Designing a nanobody against a nucleoside diphosphate kinase regulator

A loop serine, set just after a proline, was the landmark of this site on the target, the nucleoside diphosphate kinase regulator from Inquilinus. The surrounding surface mixed aromatic and aliphatic side chains with polar and charged ones.

Target sequence: MSRSSLPKRPEIHVTAGDFDRLAALADAAADAFPAIADFLADELERAQIIDAAAAKGVVQMHSTVSYRDAETGDEHTVTLVYPEEADIEAGRLSVLTPVGVALIGLRRGQTITWVTPSGKPRNLTVTKIERAQAAA

Starting nanobody (VHH) sequence: QVQLVESGGGLVQPGGSLRLSCAASGFTFSSYVMNWYRQVPGQGLEWVTSIDLDGNTKYADSVKGRFTVSRDNPKSTVSLQMNSLKPEDTGVYYCMAVDDGPYGRLHWGQGTQVTVSS

Modelled complex:
Amino acid sequence: MSRSSLPKRPEIHVTAGDFDRLAALADAAADAFPAIADFLADELERAQIIDAAAAKGVVQMHSTVSYRDAETGDEHTVTLVYPEEADIEAGRLSVLTPVGVALIGLRRGQTITWVTPSGKPRNLTVTKIERAQAAA
Amino acid sequence: QVQLVESGGGLVQPGGSLRLSCAASGFTFSSYVMNWYRQVPGQGLEWVTSIDLDGNTKYADSVKGRFTVSRDNPKSTVSLQMNSLKPEDTGVYYCMAVDDGPYGRLHWGQGTQVTVSS
Repeated sequence: MSRSSLPKRPEIHVTAGDFDRLAALADAAADAFPAIADFLADELERAQIIDAAAAKGVVQMHSTVSYRDAETGDEHTVTLVYPEEADIEAGRLSVLTPVGVALIGLRRGQTITWVTPSGKPRNLTVTKIERAQAAA
Repeated sequence: QVQLVESGGGLVQPGGSLRLSCAASGFTFSSYVMNWYRQVPGQGLEWVTSIDLDGNTKYADSVKGRFTVSRDNPKSTVSLQMNSLKPEDTGVYYCMAVDDGPYGRLHWGQGTQVTVSS
């Protein structure tokens, strides 16, 4: 296998409200889920903060997102939610998961590298974003 | 019908040792990252250790040097050797399996009680 592939880390954009709540979540999860909490914190550190008006077409919390796994070609559709709202049988994926963290802040067509629980790098590409829940 | 069944808990004096075992069924054990968690009275759920598909291990700082995790893929078991036990280690210990896939699908055991008391 070639080692020439580089991790893909496109610019990501997060609303101020989601940023604050996600940062608190990363802090709260550090003891129980240190690896995923670290990944979330790293993504938030590099994110560009945007207002809600600029978030159209960007994966935000409560967006319904379709993505493709680059290795298998499999396509998946999930709604990105906070952990207390998760129910994968209903299609609600917790942001505190490898793919959940990877999806936040992406636009359609972007590819990002995420890491499996065993440390294997994988790429996903966002293929569709459905309307995020309006700010309350 | 995924099952994770922990065993080996009990009462032990400070400084003592226990070995926990977790028997798994209903999934391809060798393709899961295995974890131990604990619920200490009055505290939240705490990650203790992980062992991945290749046998690489990670430990919480509070247990490094005292606890050793291992797995036996042919027997579909993960074990936790706990040495130099302290009263602070008292709690319910859970085995947890995470699929090495995109969703990080989790399966939890029922837990086994460990009590460290004189």

All structures and effects described here came from computational prediction, and none was confirmed by experiment. Numbering ran sequentially along each chain, without an antibody scheme.

At the start, the binder's CDR loops gathered around target Pro117 and Ser118, while its framework residues Tyr37 and Trp47 met the target stretch from Ala32 to Pro34. Each step edited the best design so far, called the reference, and was compared with it.

1. Variant V98F, in CDR3, showed greatly decreased predicted affinity relative to the reference. Binder Val98 had rested against target Pro117, whereas the phenylalanine variant could not be placed on the target with confidence. The ring was probably too large for a space that suited valine, and Val98 stayed.

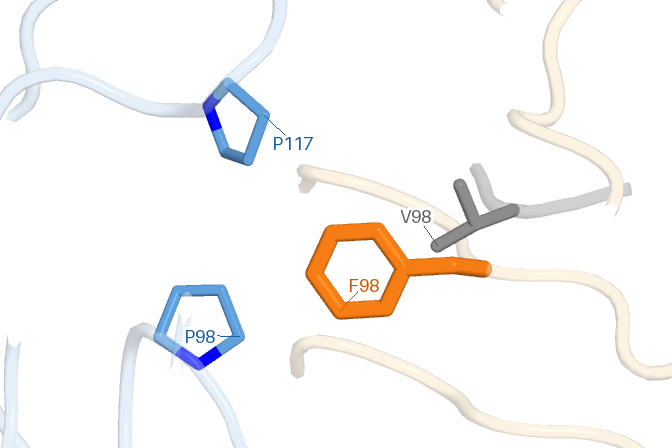
V98F near target Pro98 and Pro117, with the old side chain gray, the new one orange and target residues blue. Each close-up shows one of several predicted models, with close polar atoms joined by dashes; the text goes by what most predictions agree on, which may be fewer bonds.

2. D100F, in CDR3, rendered the binder far less potent at binding the target in the prediction. Binder Asp100 had hydrogen-bonded to target Thr116 and Ser118, including the serine's backbone. A phenyl ring cannot replace those bonds, which may explain why no reliable binding mode emerged. The edit was dropped.

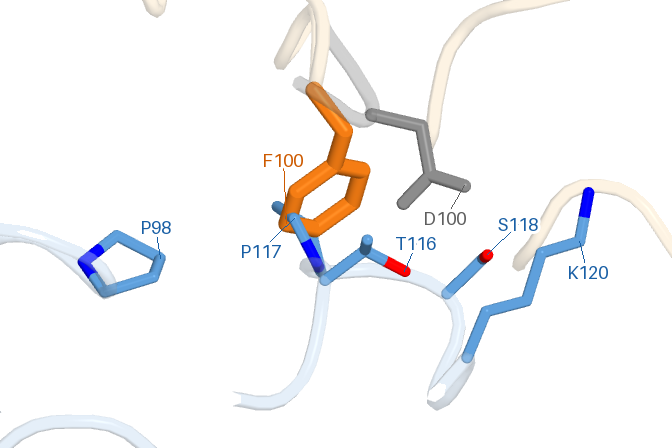
D100F laid onto the earlier design's pose, with target Pro98, Thr116, Pro117, Ser118 and Lys120.

3. The D99S variant's predicted affinity for the target was roughly maintained. Aspartate and serine at this CDR3 position both only grazed target Pro117, so the charge seemed to contribute little to the interface. With no clear gain, the reference kept Asp99.

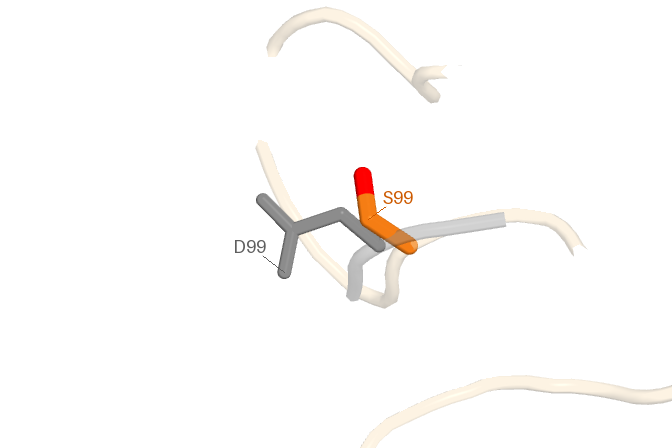
D99S, with no target residue close enough to be drawn.

4. If tested, G101N in CDR3 would be expected to come out far behind the reference. Binder Gly101 had lightly brushed target Trp114 and Pro117, and with asparagine the modelled complex became uncertain. Glycine was retained: the loop may have needed its small size, or backbone angles that other residues adopt less easily.

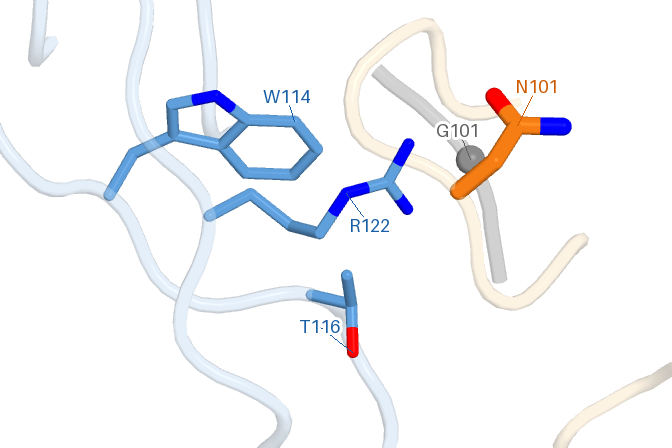
G101N laid onto the earlier design's pose, with target Trp114, Thr116 and Arg122.

5. With D52I in place in CDR2, predicted binding rose. Both side chains lay against target Ser118, so the contacts alone did not explain the gain. Isoleucine may have covered that surface without the cost of stripping water from a carboxylate. This variant became the reference.

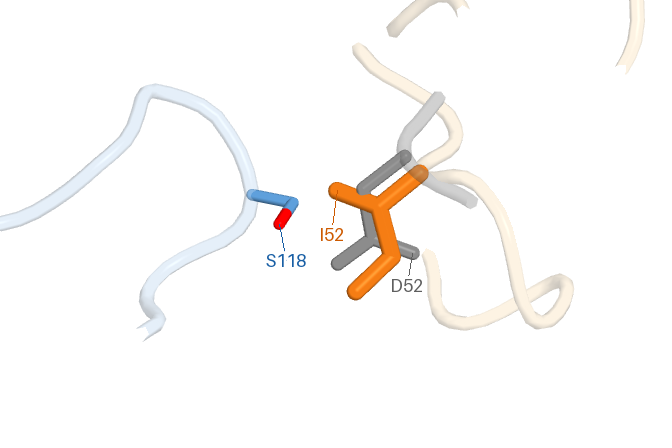
D52I beside target Ser118.

6. Variant D100P showed sharply decreased predicted affinity relative to the new reference. The hydrogen bonds from binder Asp100 to target Thr116 and Ser118 gave way to a complex with no dependable arrangement. Proline has no polar side-chain group and also restricts the backbone, and either feature could have hurt. Asp100 stayed.

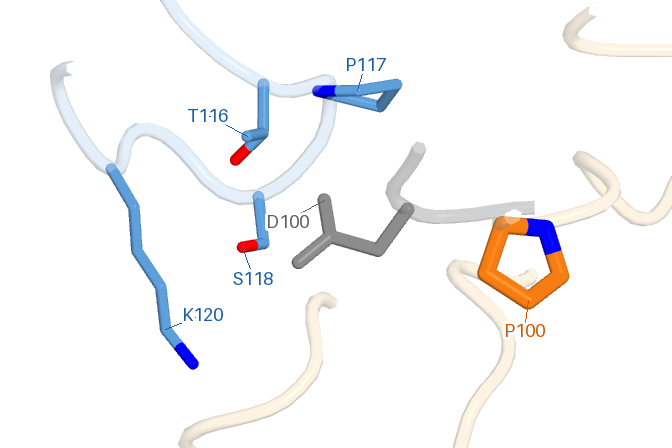
D100P laid onto the earlier design's pose, with target Thr116, Pro117, Ser118 and Lys120.

7. D100N rendered the binder much less potent in predicted binding and was discarded. Although asparagine nearly matches aspartate in shape, this variant also lacked a convincing position on the target. The amide removes the charge and turns an acceptor into a donor, suggesting that target Thr116 and Ser118 called for the carboxylate itself.

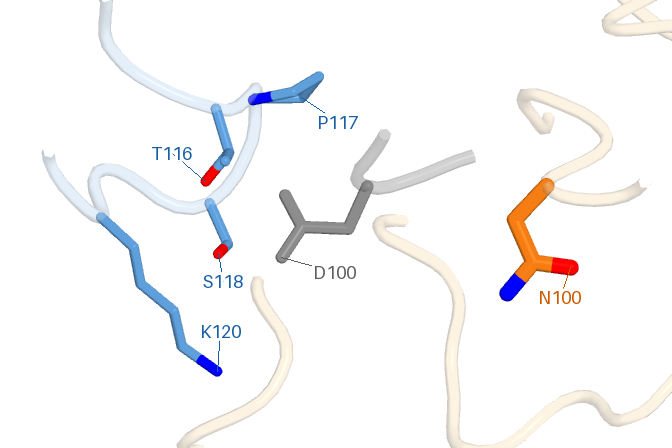
D100N laid onto the earlier design's pose, with target Thr116, Pro117, Ser118 and Lys120.

8. The V33L variant's computed affinity for the target decreased greatly. In CDR1, Val33 had touched both target Pro117 and Ser118, while leucine kept only the proline contact. Binder Asp100 gained a salt bridge to target Lys120, but this did not rescue the design. The longer side chain probably disturbed a close fit around the target loop, and valine was kept.

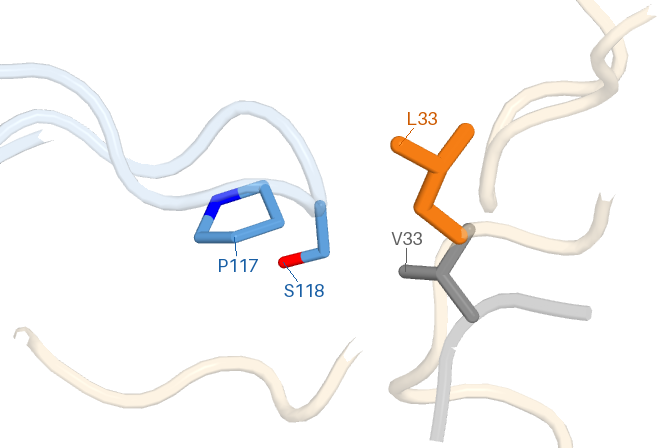
V33L beside target Pro117 and Ser118.

9. If tested, L106M in CDR3 would be expected to come out ahead of the reference. Binder Leu106 had made no consistent contact, whereas methionine reached target Phe33. Its flexible, unbranched chain and polarizable sulfur suit aromatic rings, a plausible source of the gain. The edit joined D52I in the reference.

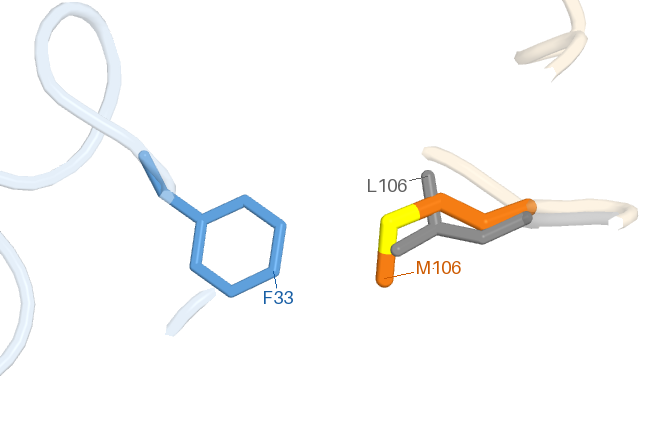
L106M beside target Phe33.

10. With I52H in place, predicted binding fell. Binder Ile52 had sat against target Ser118, but histidine only skimmed that residue and Pro117. Elsewhere, binder Leu53 gained contact with Ser118 and binder Trp108 lost contact with target Phe33. Isoleucine had now outperformed both aspartate and histidine, suggesting a preference for an aliphatic side chain, and it was retained.

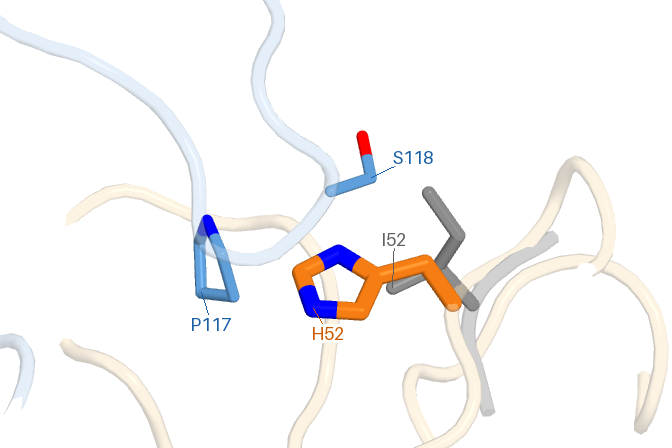
I52H beside target Pro117 and Ser118.

11. Variant Y103E, in CDR3, showed decreased predicted affinity relative to the reference. The tyrosine had covered target Val78, Ile88 and Leu93, while glutamate made only glancing contact with Ile88, Leu93 and Thr97. Binder Arg105 gained contact with Ile88, but binder Pro102 lost its backbone hydrogen bond to target Val99, and binder Trp108 left target Phe33. A charged group probably suited this largely nonpolar patch poorly. Tyr103 stayed.

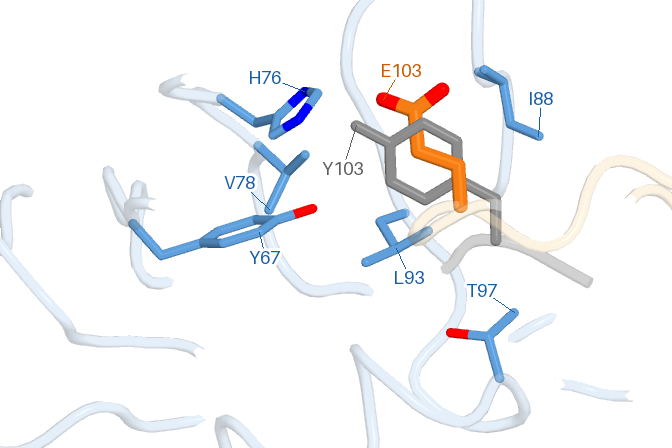
Y103E among target Tyr67, His76, Val78, Ile88, Leu93 and Thr97.

12. P102T, in CDR3, was predicted to render the binder less potent. The proline had nestled against target Val99 and Trp114, with a backbone-to-backbone hydrogen bond to Val99. Threonine merely brushed those residues and target Tyr67, Asp69 and His76. The proline ring likely supplied both nonpolar surface and a useful loop shape, and it was kept.

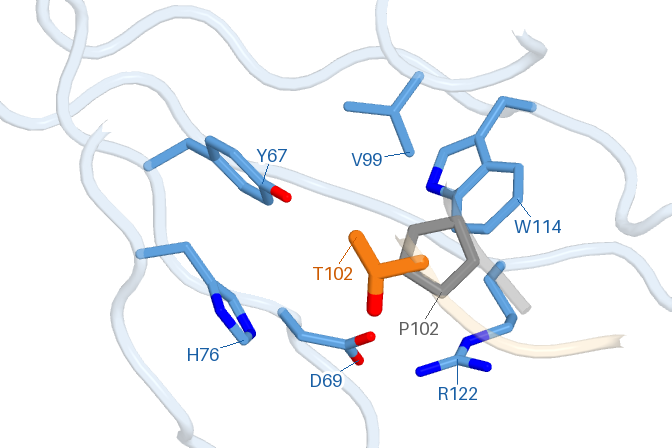
P102T among target Tyr67, Asp69, His76, Val99, Trp114 and Arg122.

13. The G104Y variant's predicted affinity for the target increased greatly. This CDR3 glycine had scarcely reached target Pro98 and Pro117, whereas tyrosine packed against both and against Phe33, Ile36 and Thr97. The ring apparently filled a vacant, mostly nonpolar hollow. Its neighbours adjusted: binder Tyr103 gained packing and a hydrogen bond with target His76 but left Leu93, and binder Pro102 lost its packing and backbone bond with target Val99. The gains evidently outweighed those losses, and the edit entered the reference.

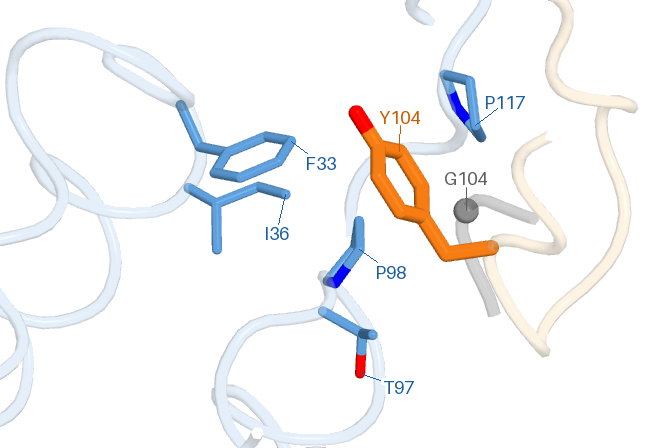
G104Y among target Phe33, Ile36, Thr97, Pro98 and Pro117.

14. If tested, L53T in CDR2 would be expected to come out about level with the reference. Leucine had leaned on target Ser118, which threonine hardly reached, and binder Pro102 lost its packing against target Trp114. Those contacts seemed to matter little in this setting. The reference kept Leu53.

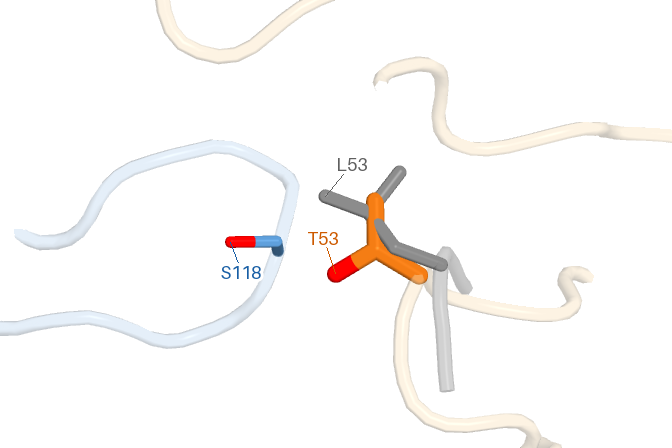
L53T beside target Ser118.

15. With D100L in place, predicted binding fell steeply. In the reference, binder Asp100 had packed against and hydrogen-bonded to target Thr116 and Ser118, and had formed a salt bridge with Lys120. The leucine variant yielded no trustworthy placement and was dropped. Even the added packing from binder Tyr104 apparently could not replace this polar anchor.

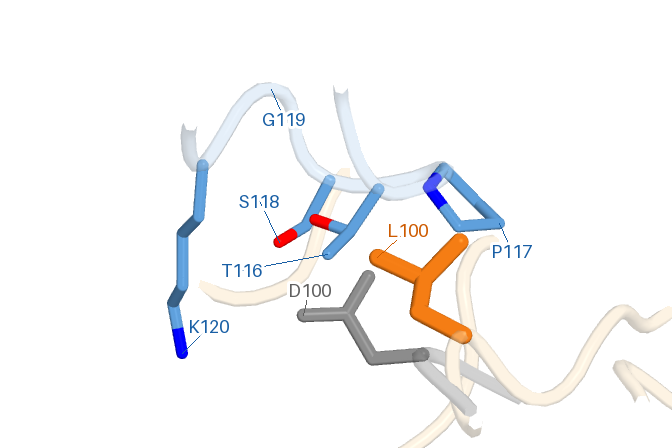
D100L laid onto the earlier design's pose, with target Thr116, Pro117, Ser118, Gly119 and Lys120.

16. Variant R105G, in CDR3, showed decreased computed affinity relative to the reference. Arginine had lain along target Ile88 and formed a salt bridge with Glu89, while glycine made no lasting contact. Binder Pro102 recovered its contacts with target Val99, binder Tyr103 left target His76 to hydrogen-bond with Tyr67, and binder Asp100 lost its packing on target Thr116. Losing arginine's contacts, perhaps together with a looser loop, probably accounted for the decline. Arg105 stayed.

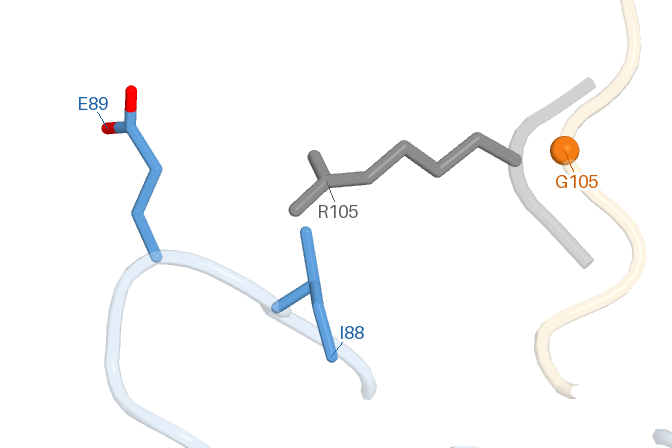
R105G beside target Ile88 and Glu89.

The best design overall was D52I/G104Y/L106M. It was predicted to bind far better than the starting nanobody, with a confidently modelled interface.

Final sequence: QVQLVESGGGLVQPGGSLRLSCAASGFTFSSYVMNWYRQVPGQGLEWVTSIILDGNTKYADSVKGRFTVSRDNPKSTVSLQMNSLKPEDTGVYYCMAVDDGPYYRMHWGQGTQVTVSS

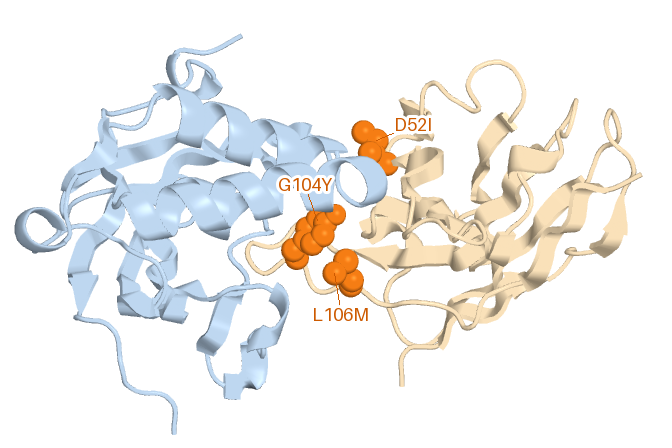
The whole final complex, with the target pale blue, the binder pale orange and the side chains that differ from the start as orange spheres.

The predictions favored a binder that held the target loop from Thr116 to Lys120 through an aspartate at position 100, where even asparagine was no substitute. Around this anchor they favored small residues: valines at binder positions 33 and 98 against target Pro117, and glycine at 101.

They also favored nonpolar packing where there was room. The largest gain came from tyrosine at binder position 104, among target Phe33, Ile36, Pro98 and Pro117, with further gains from methionine at 106 against target Phe33 and isoleucine at 52 against target Ser118. In the rest of CDR3 they preferred proline at 102, tyrosine at 103 beside target His76 and Ile88, and arginine at 105 opposite target Glu89. Binder positions 53 and 99 tolerated the small polar residues tried.

By these predictions, the changes to avoid in the binder were removing the carboxylate at 100, adding bulk at 33, 98 or 101, putting polar or charged residues in place of Ile52, Pro102 or Tyr103, and stripping the side chain from 105.